The target is a restriction endonuclease domain-containing protein from Gammaproteobacteria.

Target sequence: MERATIQDWTQSKVPMKVGGYREVQYRVYRDGNRHYQEICDTTGSPVHTLELPEGMKLDRSSYEVLLRYVLIDVVAA

Starting nanobody, numbered sequentially along the chain: QWQLVESGGGLVQAGGSLRLSCTASGFTFRRSLMGWYRQTAGNEREWVAFITKMGSLSYADSVKGRFTISRDNAKNTVYLQMNSLKPEDTAVYYCAAMWLSSRNPGIWIQYWGQGTPVTVSS

This is the structural model for those sequences.
Amino acid sequence: MERATIQDWTQSKVPMKVGGYREVQYRVYRDGNRHYQEICDTTGSPVHTLELPEGMKLDRSSYEVLLRYVLIDVVAA
Amino acid sequence: QWQLVESGGGLVQAGGSLRLSCTASGFTFRRSLMGWYRQTAGNEREWVAFITKMGSLSYADSVKGRFTISRDNAKNTVYLQMNSLKPEDTAVYYCAAMWLSSRNPGIWIQYWGQGTPVTVSS
């Protein structure tokens, strides 16, 4: 698989609805014409992988919004 | 079925303000990543702002500091407060709702409305 790294593995602490933080790591890569965010816990175990929405900027602010959406609105729900 | 209805567009002089509203009808609003895109003639839609259910925000650099996105989950409504408007902000503004497919969780389901035109004159 020919993947280009856009954002290498980055640690993040996601504030949770009930207080405290969930620590994860993520990376962003390009595969063909599409971009993906891969999310793992601190041990490297997979949490989720998603394609970036069309038109979203390839910057950390965007990646952190998506991370919070996945961990808070999708997984924790 | 989903409906997104934008309002609040119009003609305004440079330096002025507008507040756009978007009301969603449908049972999935609570899980939606909401946002605003804009489009000028002959161009692709450009991301403007996104907001999660819990209020995490992202803005395009071109609008940061001038535009504010917010949402009222009880009313299924998302807002875009646009201040210090410039002629280059002239576009059709689209409300977008997006969520990850339960069948294929890496794939977005996206809806957007018919758009509300904004014209900023110098």

All structures and binding outcomes described here are computed, and none has been measured.

The first step makes the CDR3 substitution W99R in the starting nanobody, and it is predicted to be tolerated. Tryptophan and arginine both only graze target Y69, so there seems little to gain or lose here. The starting design remains the template, meaning the best design so far, on which each step is built and against which it is judged.

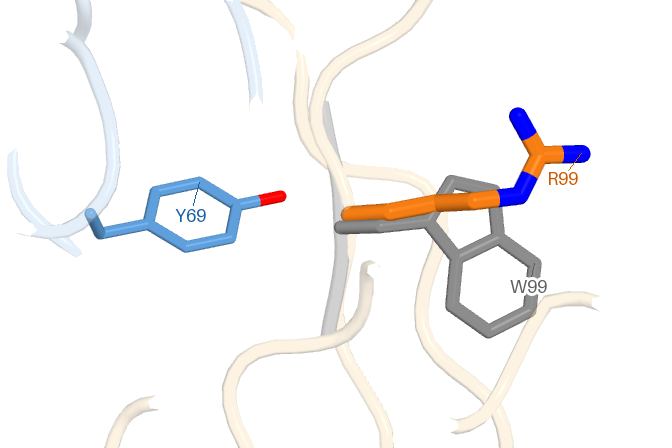
W99R beside target Y69, with the old side chain in gray, the new one in orange and the target in blue. The close-ups each come from a single predicted structure, whose polar contacts are dashed; a bond that most other predictions lack is treated as absent in the text.

T52K/M54L/G106W, spanning CDR2 and CDR3, is expected to reduce affinity. In the template, T52 rests against target Y69, M54 lies on target K17 and I72, and G106 shares a backbone hydrogen bond with target E51. The variant cannot be placed reliably on the target, so crowding by the larger lysine or tryptophan is only a possibility.

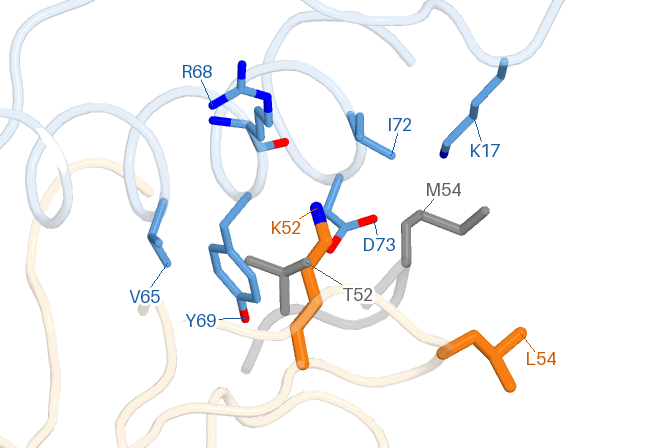
T52K and M54L with target K17, V65, R68, Y69, I72 and D73.

The next step, S56E/M98F/W108K, is predicted to destabilize the complex. Binder S56 in CDR2 touches target R68, and M98 in CDR3 hardly reaches the target. W108, also in CDR3, covers target L50, P53, L66 and Y69 and hydrogen bonds to the E51 backbone. The variant has no dependable pose, but a charged lysine on that hydrophobic patch is a plausible cause.

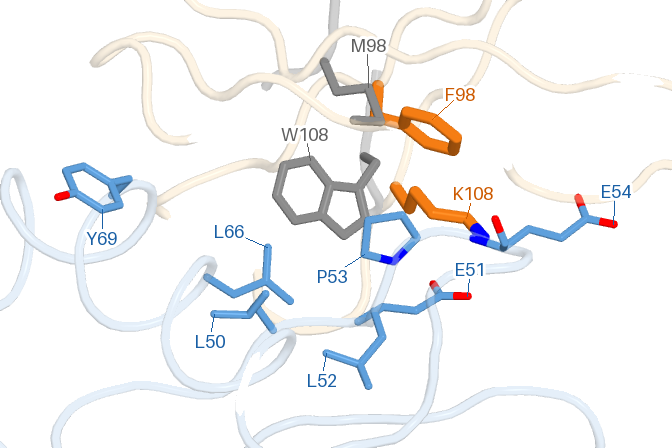
W108K and M98F with target L50 through E54, L66 and Y69.

F50M/S58M/L100D is predicted to be damaging. In the template's CDR2, F50 contacts target M56, while S58 hydrogen bonds to target S61 and touches V65. In CDR3, L100 sits against target L50 and Y69. Burying an aspartate there would probably be costly, although the variant's placement is uncertain and any of the three substitutions could contribute.

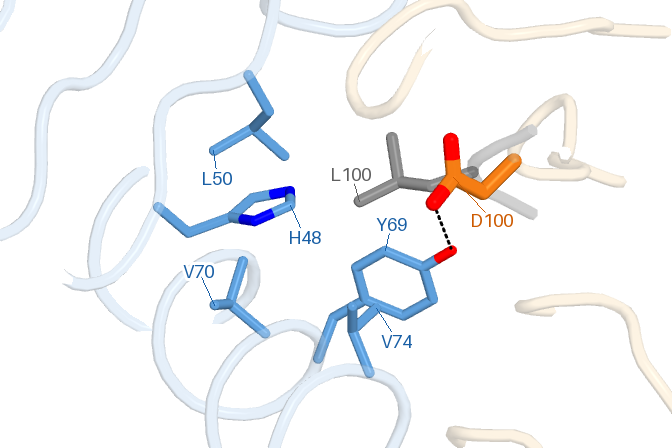
L100D with target H48, L50, Y69, V70 and V74.

On its own, S58D in CDR2 is expected to enhance affinity greatly. Like the serine, the aspartate hydrogen bonds to target S61, but it adds a salt bridge to target K57 and hydrogen bonds to the side chain and backbone of target S62. A short carboxylate appears well suited to this cluster of donors beside a positive charge. Nearby, binder W47 gains contact with target M56, and binder F50 with target S62 and V65, while binder M54 leaves target I72. This variant becomes the template.

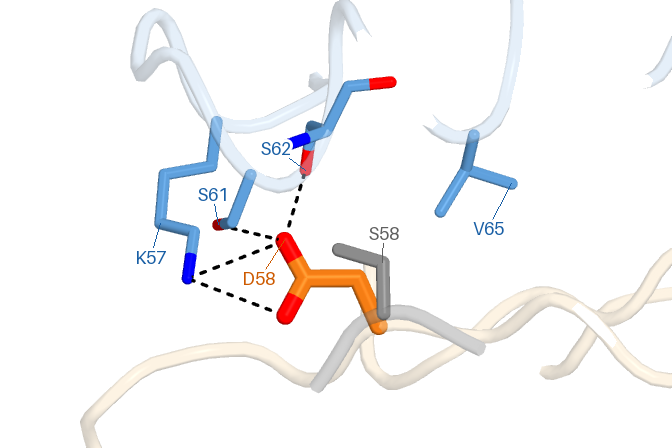
S58D with target K57, S61, S62 and V65.

With L33I/D58I/G106N, the complex is predicted to be strongly destabilized, and no reliable pose emerges. Isoleucine cannot supply the salt bridge or side-chain hydrogen bonds of D58, which is the likeliest explanation. The other substitutions may also disturb the contact of CDR1 L33 with target Y69 and the backbone bond from G106 to target E51.

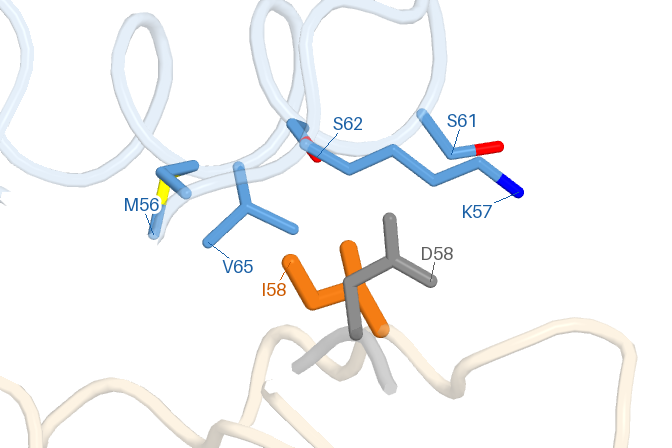
D58I with target M56, K57, S61, S62 and V65.

R31Q/Y59W/P105A changes one residue in each CDR and is expected to reduce affinity. All three positions keep their backbone hydrogen bonds, to target Y69, K57 and H48 respectively. Binder M54 loses its contact with target K17, but otherwise the contacts do little to explain the result.

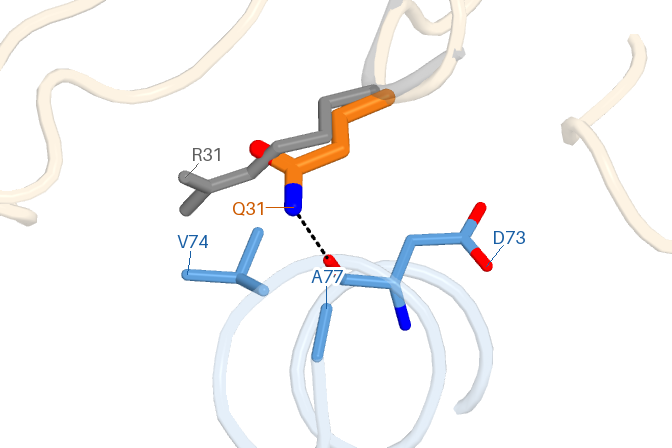
R31Q with target D73, V74 and A77.

The single CDR2 substitution F50V is predicted to be severely damaging. The template's phenylalanine spans target M56, S62, V65 and L66, linking a loop to a helix across a mostly nonpolar surface. Valine is also hydrophobic but is presumably too short to fill this space, and the variant cannot be positioned with confidence.

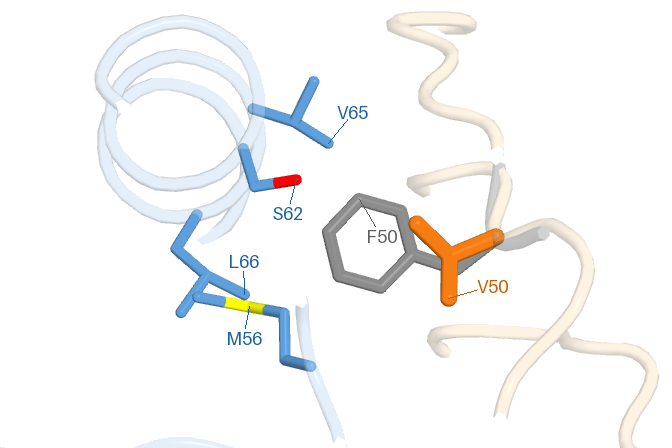
F50V, laid onto the template's pose, with target M56, S62, V65 and L66.

For R31S/S56T/W108F, a large reduction in affinity is expected. The local changes look mild: S31 keeps its backbone bond and adds contact with target D73, T56 still touches target V65 and R68, and F108 covers the same patch as tryptophan without bonding to target E51. Elsewhere, binder F50 loses target S62 and V65, binder W47 loses target G55, and binder D58 approaches the like charge of target D59. These indirect shifts may matter more, though they cannot be assigned to one substitution.

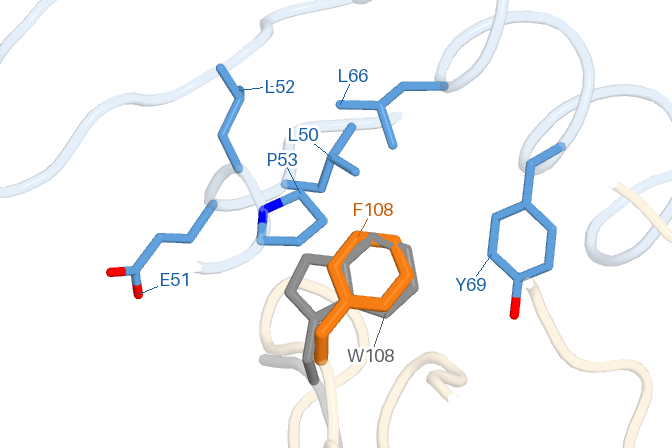
W108F with target L50 through P53, L66 and Y69.

K53S/M54D/W99R is predicted to stabilize the complex. In CDR2, S53 hydrogen bonds to target D73, which the lysine only brushed, and D54 trades methionine's contact with target K17 for a salt bridge to target R68 and contact with I72. Binder T52 and L100 gain contacts with target V65 and V74 respectively, while binder R31 and P105 lose their backbone bonds and binder S56 leaves target V65. R99 stays peripheral and was neutral alone, so the CDR2 pair probably supplies the benefit. All three substitutions join S58D in the template.

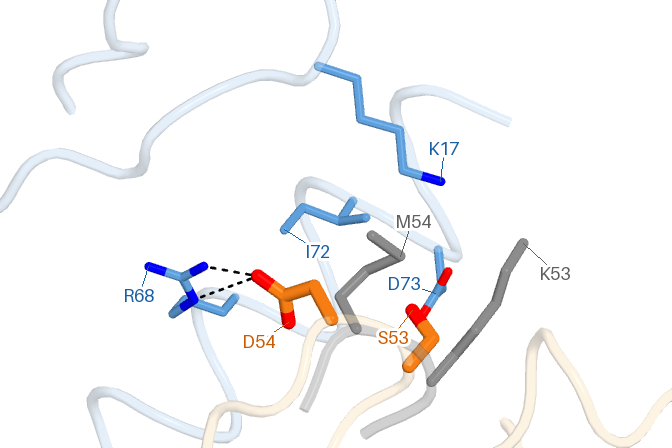
M54D and K53S with target K17, R68, I72 and D73.

In CDR3, L100F is predicted to destabilize the complex markedly. The ring keeps leucine's contacts with target L50, Y69 and V74 and also reaches H48. However, the backbone bond between binder G106 and target E51 disappears, and binder D58 comes close to target D59. The extra bulk seems to shift the binder at a cost that the added contact does not repay.

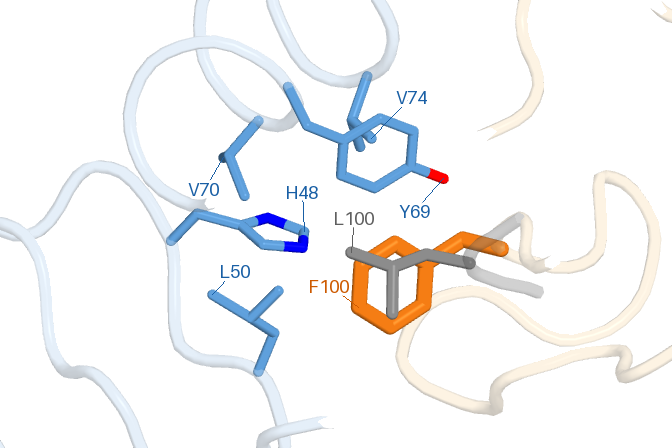
L100F with target H48, L50, Y69, V70 and V74.

The step R30G/F50Y/G106Q is predicted to be highly damaging. R30 in CDR1 has little contact to lose, and Q106 keeps the backbone bond to target E51 while touching T49. Y50 retains target M56 but exchanges S62, V65 and L66 for P53, perhaps because its hydroxyl fits poorly against the helix. Binder W47 also loses target G55 and M56, and binder D58 again nears target D59. Position 50 is the main suspect, though it is not isolated here.

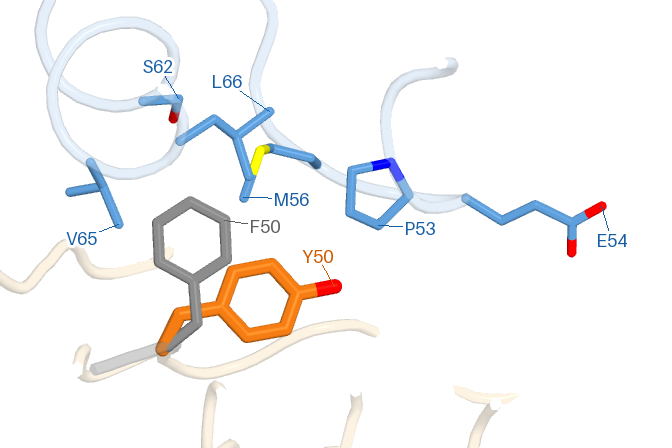
F50Y with target P53, E54, M56, S62, V65 and L66.

S53R/S56K/M98D is expected to reduce affinity sharply. It replaces the serine bonded to target D73, puts a lysine where S56 touches the positive target R68, and brings an acid near target P53 and Y69. Charge repulsion and poor solvation are reasonable guesses, but there is no trustworthy pose to check them against.

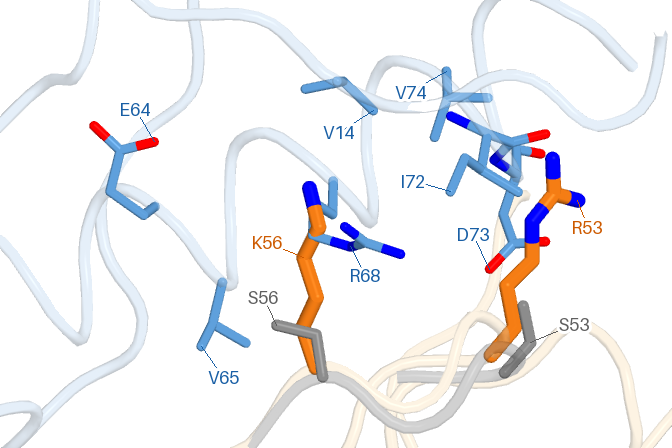
S53R and S56K, laid onto the template's pose, with target residues including V65, R68, I72 and D73.

Y59Q/G106A/W108V is predicted to destabilize the complex. Q59 in CDR2 preserves the backbone bond to target K57, whereas A106 touches target E51 without the hydrogen bond that glycine made. V108 holds none of tryptophan's contacts steadily, and binder L100 trades its packing against target Y69 for H48. A loosened CDR3 probably accounts for the loss.

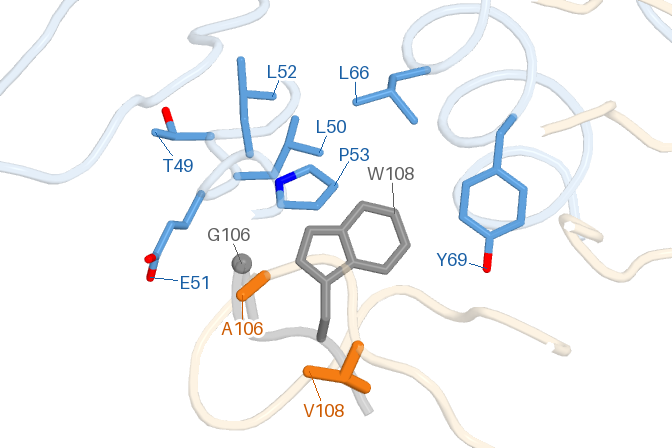
W108V and G106A with target T49 through P53, L66 and Y69.

The combination S53L/M98R/R99F is predicted to be damaging. L53 gives up the hydrogen bond to target D73, and neither it nor F99 makes a lasting contact. R98 reaches target L50, Y69 and the backbone of L66, far more than methionine did. The binder adopts a different pose, however, so these contacts are not simple additions to the old interface.

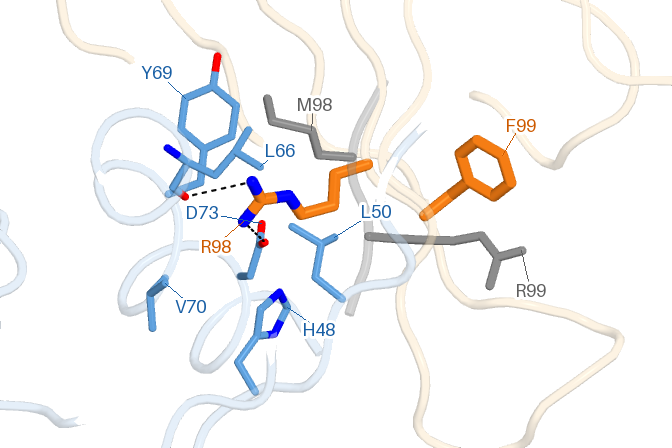
M98R and R99F, with the template laid onto the new pose, beside target H48, L50, L66, Y69, V70 and D73.

Made alone, W108F is predicted to be tolerated, and the template keeps its tryptophan. Phenylalanine still covers target L50, P53 and Y69 but loses L66 and the bond to E51, while binder P105 regains its backbone bond to target H48. Aromatic coverage thus seems more important than the indole hydrogen bond. The poor prediction for R31S/S56T/W108F may therefore reflect the other substitutions, their combination or the earlier template.

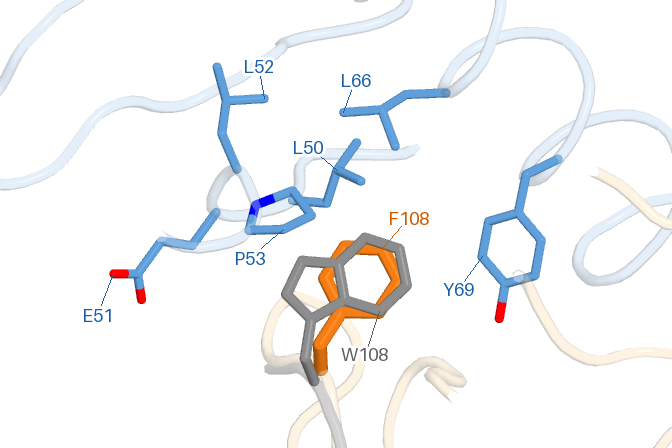
W108F with target L50, E51, L52, P53, L66 and Y69.

S32A/D54I/D58K is expected to reduce affinity greatly. S32 in CDR1 only skims target Y69, but the two aspartates form the salt bridges to target R68 and K57. The variant's placement is unresolved. Removing both acids and putting a lysine near target K57 probably undoes the charge pairing of CDR2.

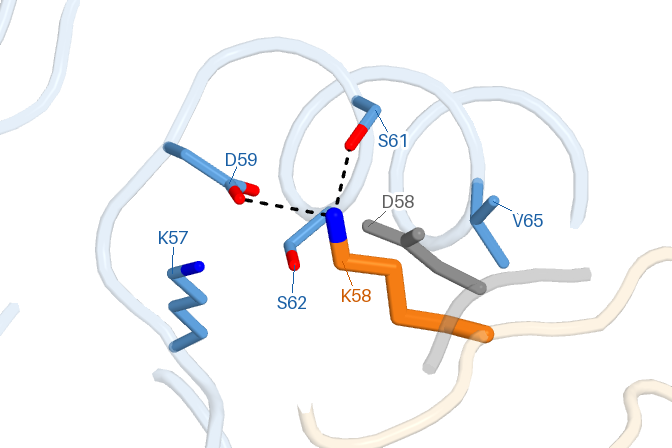
D58K with target K57, D59, S61, S62 and V65.

The best design overall carries K53S/M54D/S58D/W99R. Its interface is modelled with confidence, and it is predicted to bind far better than the starting nanobody.

Final sequence: QWQLVESGGGLVQAGGSLRLSCTASGFTFRRSLMGWYRQTAGNEREWVAFITSDGSLDYADSVKGRFTISRDNAKNTVYLQMNSLKPEDTAVYYCAAMRLSSRNPGIWIQYWGQGTPVTVSS

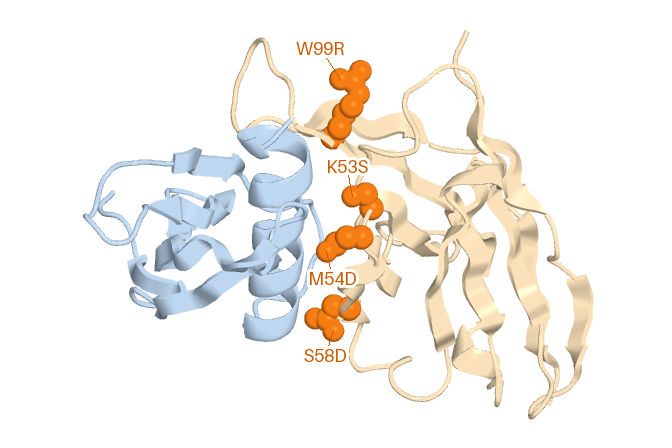
The final complex, with the target in pale blue, the binder in pale orange and the side chains that differ from the start as orange spheres.

The predictions favor a binder that meets this target's charged and polar groups with short, complementary side chains in CDR2. Aspartate at 58, facing target K57, S61 and S62, has the clearest support. Aspartate at 54, facing target R68, and serine at 53, facing target D73, are favored as part of a set. The binder framework contributes too, with D61 pairing with target K57, Y37 bonding to the backbone of target E54, and W47 lying along target G55 to K57.

On the nonpolar surface, the predictions favor a close fit in size: phenylalanine at 50 against target M56, V65 and L66, leucine at 100 against target L50, Y69 and V74, and tryptophan or phenylalanine at 108 over target L50, P53 and Y69. Glycine is the cautious choice at 106, although it is never replaced alone, while position 99 accepts tryptophan or arginine. The clearest things to avoid are shrinking 50 to valine and enlarging 100 to phenylalanine. Combined substitutions also argue against tyrosine at 50, small or charged residues at 108, hydrophobic or positive ones at 58, and changes that bring binder D58 close to target D59.